Our target is a Sel1 repeat family protein from Alcanivorax profundi, or possibly one domain of it. The site is mostly helical, with exposed aromatic side chains among acidic ones, and the binder is an antibody Fv.

Here is the target: MAGAADYKKHFIVANKVAKAEGEPWIDEYRTNTKDFERGKDPSAAIAEFNYLAFDGSVASSIRLCAIYAYGVESEVNPIAGLFWCGKAYEAGYKAAESIRRELFLKHWPEYEG

And here is the starting antibody: VH: QVQLQESGPGLVAPSQSLSITCTVSGFSLTKSSVNWVRQPPGKGLEWLGMIYVAGFIAYNSALKSRLSISKDNSKSQVFLKMNSLHTDDTARYYCARLKQFRMDYWGQGTTLTVSS VL: DIVLTQSPASLSASVGETVTITCRASGNAKKRLAWYQQKQGKSPQLLVYYTNYLADGVPSRFSGSGSGTQYSLKINSLQPEDFGSYYCQHVGLYPNTFGGGTKLEIK

A model of the two together, with the target as the first chain:
């Protein structure tokens, strides 16, 4: 229960950031969110979040950080999770750093670097 | 104010390599993507590739084996390299900013002539 | 990859007329379509992005529309400065493909 709810706080922050980023990204962001939450194929919505994040959307990078780190409608993807959580942290989302550290330690416990 | 400016060699022999630099000002390469586009004389626009804000690179699939794009965020420069030049590569080469689905700022372009 | 078929390839019109240029995509372009004007010897200038948003400084006589695979640029009440070449572009993840162009000439 607590683990399942933790990723949703990141989505709330992403929604606030998306509003600040504005049009036209907000139009696609809202469509992607709706498709992700109620779509038959959430992987298509995740692909669209990747597109916006590659284009520079911080809101989309926060979504992907949580999606890949916690496996929300996707398998956990540690490499993509580390990458997008890093991008979200660089953009000012401080919570992404602890997500990134936990993800790294879980999947590479023997690695020092 | 946003500006992009291309600089390149002008004239190159076939089979040699091209290097063009796009120098940007008025925006950060950490906030906007840059695309490369060329236009042969009297012809239309051809997209060559881009480097995303996140650092990923995409290429025109027909030219991918000959292209390399990179950037230096601290110098505000984006680089286009093209190997194995043909006379068909003669064109005006542009860099353009992409942000939020718009390529709103373009450089003046630099002409490359590939001639033996 | 999305391929754009732009039509017509050339168009003659008089000042004051209204013209429409079309751009057909080989698949759903999801409204990620832009329009450019290019005067001879100059860089392309953005007119419209994401189907129907006007770029800064573009006169309201320009408008874009479309969805799915069919997109249009409309120029109302042509002015002398509107003659030149026009290009559509799909601004997708990649490739960011251009249409073949439309040359708009004075009649």
């Amino acid at each position: 229960m607590a683990g399942a709810a933790d990723y949703k706080k990141h989505f709330i922050v992403a929604n606030k950031v998306a509003k600040a980023e504005g049009e036209p990204w907000i139009d696609e962001y809202r469509t992607n969110t709706k498709d992700f939450e109620r779509g038959k194929d959430p992987s298509a919505a995740i692909a669209e979040f990747n597109y916006l994040a590659f284009d520079g959307s911080v809101a989309s990078s926060i979504r992907l950080c949580a999606i890949y780190a916690y496996g929300v409608e996707s398998e956990v993807n540690p490499i993509a999770g580390l990458f997008w959580c890093g991008k979200a942290y660089e953009a000012g989302y401080k919570a992404a750093e602890s997500i990134r550290r936990e993800l790294f330690l879980k999947h590479w416990p023997e690695y020092e670097g | 104010q946003v500006q992009l400016q291309e600089s390149g060699p002008g004239l190159v022999a076939p089979s040699q390599s091209l290097s063009i630099t796009c120098t940007v000002s008025g925006f950060s390469l950490t906030k906007s993507s840059v695309n490369w586009v060329r236009q042969p004389p009297g012809k239309g626009l051809e997209w060559l590739g881009m480097i995303y804000v996140a650092g990923f690179i995409a290429y025109n699939s027909a030219l991918k084996s000959r292209l390399s794009i990179s950037k230096d965020n601290s110098k505000s420069q984006v680089f286009l390299k093209m190997n194995s030049l043909h006379t068909d590569d003669t064109a005006r080469y542009y860099c353009a900013r992409l942000k939020q689905f718009r390529m709103d700022y373009w450089g003046q372009g630099t002409t490359l002539t590939v001639s033996s | 990859d999305i391929v754009l078929t732009q039509s017509p390839a050339s168009l003659s019109a008089s000042v004051g007329e209204t013209v429409t240029i079309t751009c057909r995509a080989s698949g759903n372009a999801k409204k990620r379509l832009a329009w450019y004007q290019q005067k001879q010897g100059k860089s392309p200038q953005l007119l419209v992005y994401y189907t129907n948003y006007l770029a800064d400084g573009v006169p309201s006589r320009f408008s874009g529309s479309g969805s799915g695979t069919q997109y249009s640029l409309k120029i109302n009440s042509l002015q002398p400065e509107d003659f030149g070449s026009y290009y559509c572009q799909h601004v997708g993840l990649y490739p960011n493909t251009f249409g073949g162009g439309t040359k708009l000439e004075i009649k």

Every structure and binding outcome here comes from prediction, and none from an assay. Numbering runs sequentially along each chain. I label antibody residues heavy or light, so any other residue is the target's.

At the outset, heavy CDR-H2 lies against Phe54, Asp55 and Gly56, while CDR-H3 reaches Pro24, Trp25 and Tyr51. The light chain also meets Tyr51 and faces the acidic Glu23, Asp27, Glu28 and Glu48. This is our first template, the best design so far, on which mutations are made and judged.

We begin with heavy tyrosine 52 to valine, heavy glutamine 100 to histidine and light leucine 93 to serine. The tyrosine rests on Phe54 and the leucine on Tyr51; the glutamine touches Pro24 and Trp25 and hydrogen bonds with Glu21 and Asp55. In silico, affinity falls far below the template's. No reliable pose emerges. Shrinking side chains that cover aromatic rings may be costly, but we can't single out a mutation.

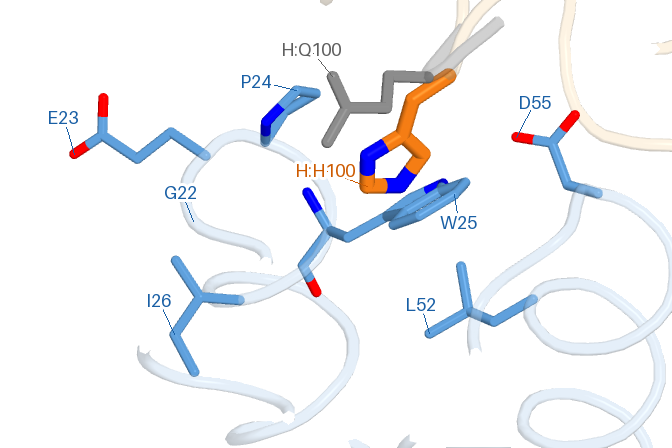
Heavy glutamine 100 to histidine, overlaid on the template's pose near Pro24, Trp25 and Asp55, with the old side chain gray, the new one orange and the target blue. Only one of the repeated predictions is pictured each time, with dashes for its possible hydrogen bonds; the text follows the consensus of the predictions, so the two can differ.

Next is light valine 91 to glutamate, in CDR-L3, where the valine's backbone hydrogen bonds to Tyr51. Judged against the template, the predicted hold is much firmer. Now the side chain makes the hydrogen bond, while heavy Tyr52 gains contact with Asp55 and heavy Phe56 with Trp84. A polar group probably suits the edge of Tyr51 better than valine does. This becomes the template.

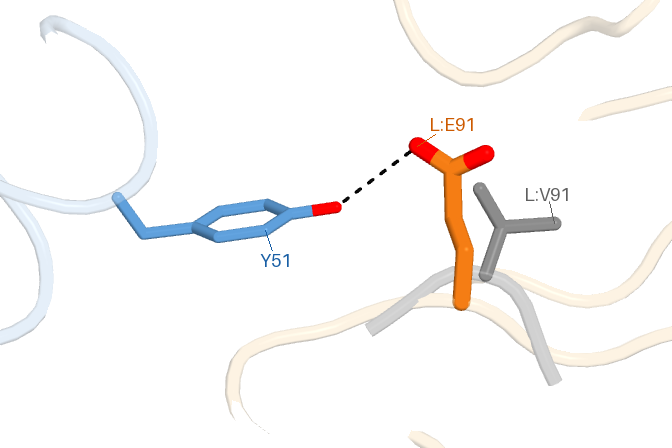
Light valine 91 to glutamate, beside Tyr51.

Now take heavy valine 53 to leucine, heavy alanine 54 to leucine and light tyrosine 50 to serine. Both heavy residues make backbone hydrogen bonds with Phe54, the valine also touching Asp55 and Gly56, the alanine Trp84. The tyrosine lies on Pro24 and hydrogen bonds to Glu28. The modelled bond with the target is far weaker than the template's. The antibody finds no convincing placement. Leucines may crowd the close backbone pairing, and serine is probably too short to replace the ring.

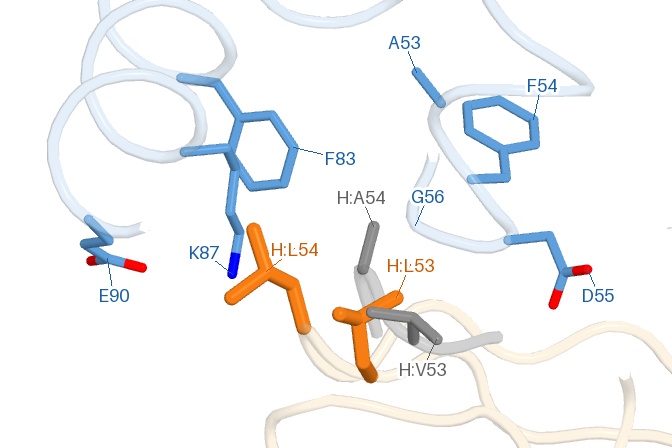
Heavy valine 53 and alanine 54 to leucine, overlaid on the template's pose near Phe54, Asp55 and Gly56.

The next variant combines heavy valine 53 to alanine, heavy phenylalanine 101 to leucine and light tyrosine 50 to arginine. We've just met the valine and tyrosine; the phenylalanine nestles among Pro24, Trp25, Glu28, Tyr51 and Leu52. Together these are predicted to be highly detrimental to binding. Again the pose is uncertain. Lost packing could outweigh any attraction between arginine and the nearby acids, though the effects can't be separated.

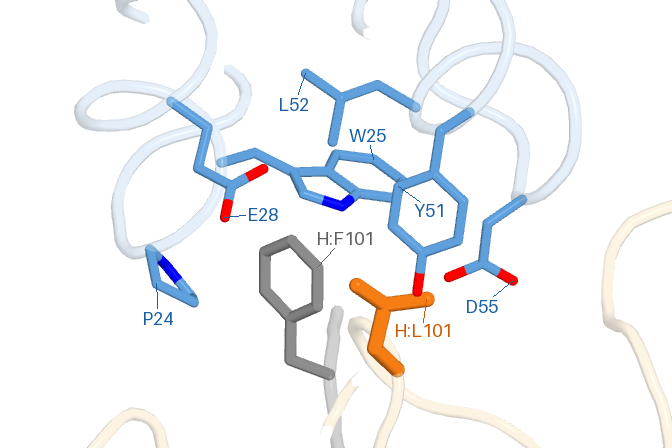
Heavy phenylalanine 101 to leucine, overlaid on the template's pose among Pro24, Trp25, Tyr51 and Leu52.

Consider heavy glutamine 100 to lysine. Here the glutamine hydrogen bonds to the Glu21 backbone and leans on Trp25. Computed affinity declines relative to the template. Lysine keeps those contacts and adds a backbone hydrogen bond to Asp55, while heavy Tyr52 loses touch with Asp55. That exchange doesn't clearly explain the decline.

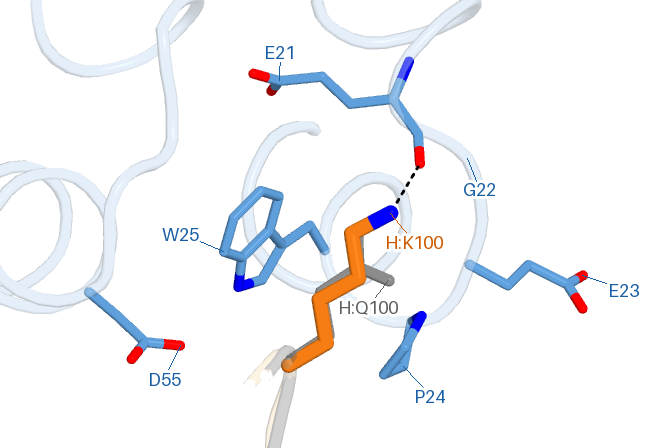
Heavy glutamine 100 to lysine, with Glu21, Trp25 and Asp55.

Nearby in CDR-H3 we have heavy leucine 98 to arginine, replacing a residue that only grazes Asp55. Against the template, the predicted hold is much looser. Arginine does form a salt bridge with Asp55 and a hydrogen bond to Tyr51. But heavy Ser33 loses its hydrogen bond to Asp55, heavy Tyr52 its packing there, and heavy Val53 its backbone bond with Phe54. The long side chain seems to displace established partners.

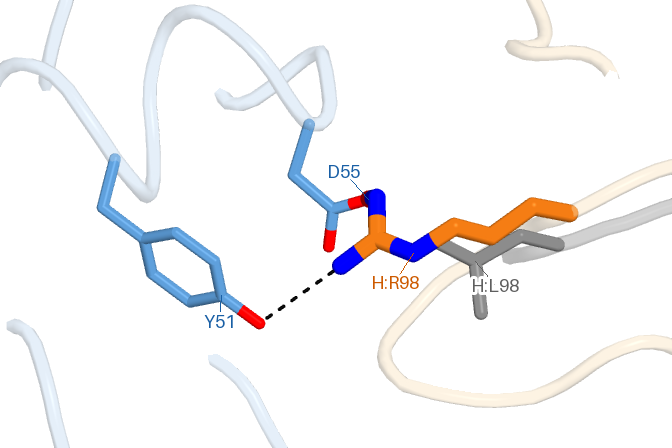
Heavy leucine 98 to arginine, with Tyr51 and Asp55.

Then come heavy leucine 98 to isoleucine, light glutamate 91 to glutamine and light proline 95 to glutamine. The leucine skims Asp55, the glutamate hydrogen bonds to Tyr51, and the proline has no lasting target contact. The modelled bond is stronger than the template's, so all three carry forward. Heavy Ile98 still only skims Asp55, light Gln91 bonds to Tyr51 through its backbone, and light Gln95 stays clear of the target. Heavy Phe56 actually lets go of Phe83 and Trp84, so contacts don't explain the gain. Shedding a negative charge near an acidic surface may help, but no mutation is isolated.

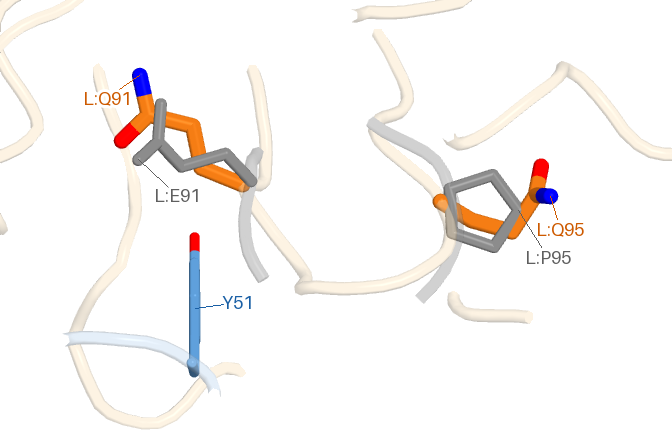
Light glutamate 91 to glutamine and light proline 95 to glutamine, with Tyr51.

We turn to light glycine 92 to phenylalanine, where the glycine just brushes Tyr51. This mutation is predicted to be severely detrimental to binding. No dependable pose results. There may be no room for a ring, or the loop may need glycine's backbone freedom.

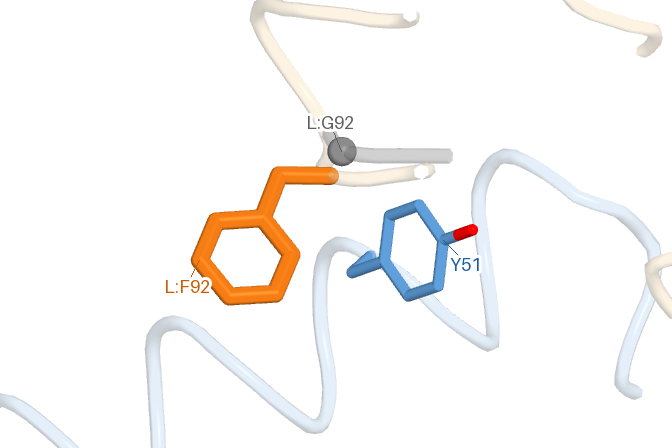
Light glycine 92 to phenylalanine, beside Tyr51.

Heavy glutamine 100 to lysine returns on the updated template, where the glutamine still meets Glu21 and Trp25. In silico, affinity is on par with the template's. Lysine adds Pro24 packing and the backbone bond to Asp55, but heavy Phe101 loses Trp25 and light Tyr49 loses Pro24. Gains and losses may cancel, and we keep glutamine.

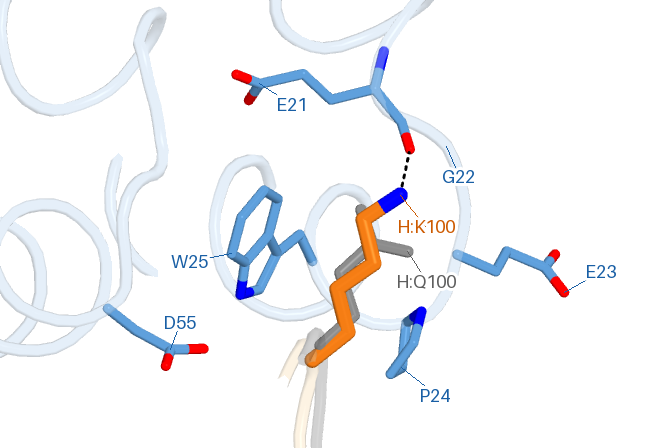
Heavy glutamine 100 to lysine, with Glu21, Pro24, Trp25 and Asp55.

Back in CDR-L3, we have light leucine 93 to methionine, at a position resting against Tyr51. Compared with the template, the predicted hold is firmer. Methionine touches both Tyr51 and Phe54, and heavy Gln100 regains Pro24. A longer, flexible, sulfur-containing side chain plausibly fits across both rings. Methionine joins the template.

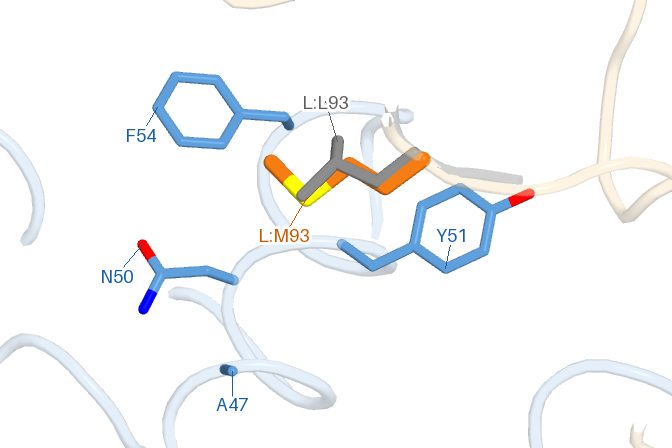
Light leucine 93 to methionine, with Tyr51 and Phe54.

On this background we revisit heavy glutamine 100 to lysine, the glutamine now contacting Glu21, Pro24 and Trp25. The modelled bond is about as strong as the template's. Lysine retains these contacts and adds the backbone bond to Asp55; heavy Lys99 picks up Trp25 as heavy Phe101 loses it. Lysine never forms a salt bridge here, which may be why its charge buys nothing.

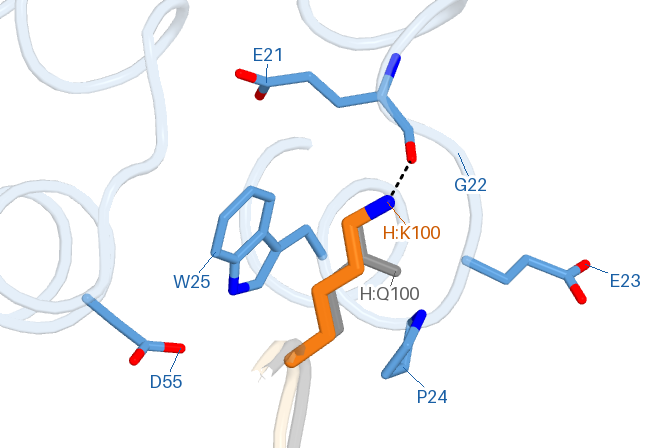
Heavy glutamine 100 to lysine, alongside Glu21, Pro24 and Trp25.

Now for heavy serine 33 to glycine, heavy phenylalanine 101 to tyrosine and light tyrosine 53 to asparagine. The serine hydrogen bonds to Asp55, and the phenylalanine occupies its largely hydrophobic niche. The tyrosine hydrogen bonds to Glu23 and Asp27 and touches Pro24. The combination is predicted to harm binding greatly. Heavy Gly33 and light Asn53 make no stable target contact, heavy Tyr101 bonds to Glu28 but leaves Leu52, and CDR-H2 loses packing. Light Lys31 and light Tyr50 pick up Asp27, apparently too little to offset such scattered losses.

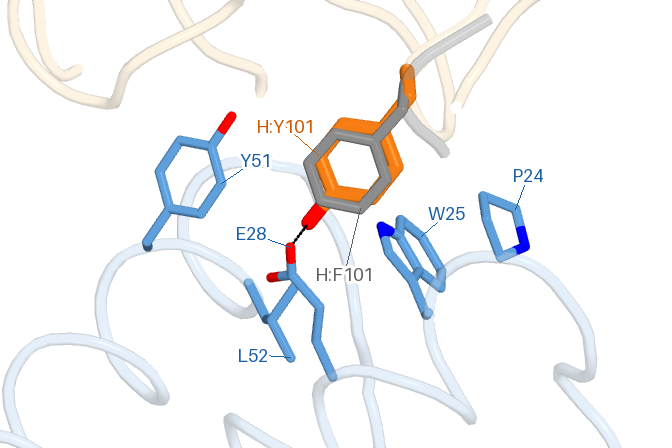
Heavy phenylalanine 101 to tyrosine, among Pro24, Trp25, Glu28, Tyr51 and Leu52.

Next, heavy isoleucine 98 to asparagine changes the residue at the fringe of Asp55. Computed affinity is level with the template's. Asparagine hydrogen bonds to Asp55, and other contacts shuffle: the backbone bond to Tyr51 passes from light Gln91 to light Gly92, for instance, and light Tyr53 loses its bond to Glu23. A compact polar residue seems to fit without net benefit, so isoleucine stays.

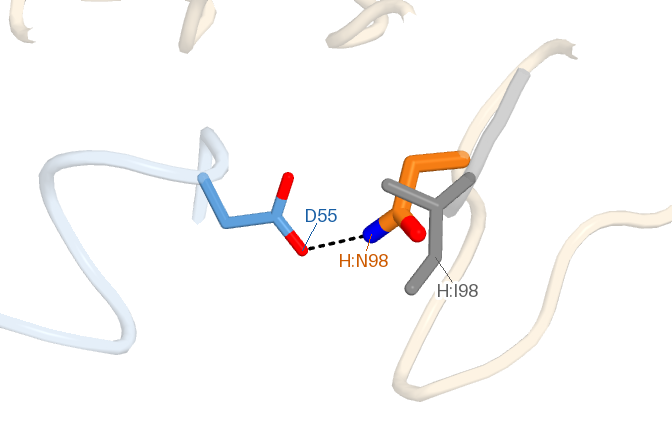
Heavy isoleucine 98 to asparagine, beside Asp55.

Another variant brings light arginine 32 to tyrosine, light tyrosine 49 to asparagine and light glycine 92 to serine. The arginine forms salt bridges with Glu28 and Glu48 and lies against Tyr51, the framework tyrosine touches Pro24, and the glycine grazes Tyr51. Relative to the template, the predicted hold is far looser. The complex has no trustworthy pose. Losing the salt bridges is a natural suspect, but the other mutations could matter too.

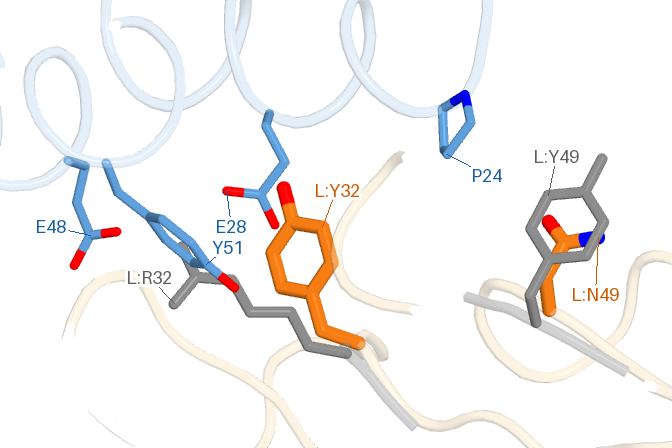
Light arginine 32 to tyrosine and light tyrosine 49 to asparagine, overlaid on the template's pose near Pro24, Glu28, Glu48 and Tyr51.

We move to heavy phenylalanine 56 to tyrosine, whose original ring sits against Phe54. The modelled bond is about as strong as the template's. Tyrosine packs there too, and its hydroxyl appears to add nothing, so phenylalanine remains.

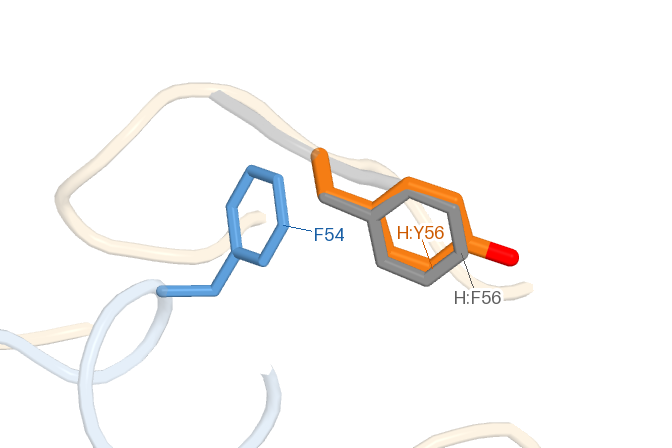
Heavy phenylalanine 56 to tyrosine, beside Phe54.

The best design overall therefore carries heavy Ile98 with light Gln91, light Met93 and light Gln95. It has a confidently modelled interface and is predicted to bind far better than the start.

Here is its sequence: VH: QVQLQESGPGLVAPSQSLSITCTVSGFSLTKSSVNWVRQPPGKGLEWLGMIYVAGFIAYNSALKSRLSISKDNSKSQVFLKMNSLHTDDTARYYCARIKQFRMDYWGQGTTLTVSS VL: DIVLTQSPASLSASVGETVTITCRASGNAKKRLAWYQQKQGKSPQLLVYYTNYLADGVPSRFSGSGSGTQYSLKINSLQPEDFGSYYCQHQGMYQNTFGGGTKLEIK

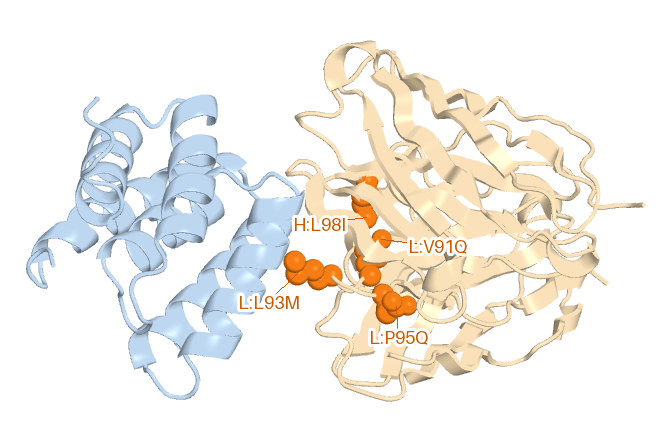
The whole final complex, target pale blue and antibody pale orange, with side chains that differ from the start as orange spheres.

So what does this target want? The predictions favor covering Tyr51 and Phe54, with methionine at light 93 spanning both, a polar residue at light 91 and glycine at light 92. Either phenylalanine or tyrosine serves at heavy 56, and glutamine suffices at heavy 100.

They also favor keeping heavy Phe101 among Pro24, Trp25 and Leu52, and heavy Tyr52 with the small heavy Val53 and heavy Ala54 along Phe54 and Asp55. The acids are met by heavy Ser33, positively charged light Lys30 and light Arg32, and the hydroxyls of light Tyr50 and light Tyr53. Here the evidence is softer, since these were changed only in groups or, for light Lys30, not at all.

What the predictions disfavor is a bulky ring at light 92, arginine in place of a compact residue at heavy 98, and replacing several contact residues at once. Even on this acidic surface, added positive charge brings no predicted gain in these variants, and a new salt bridge can cost the contacts around it.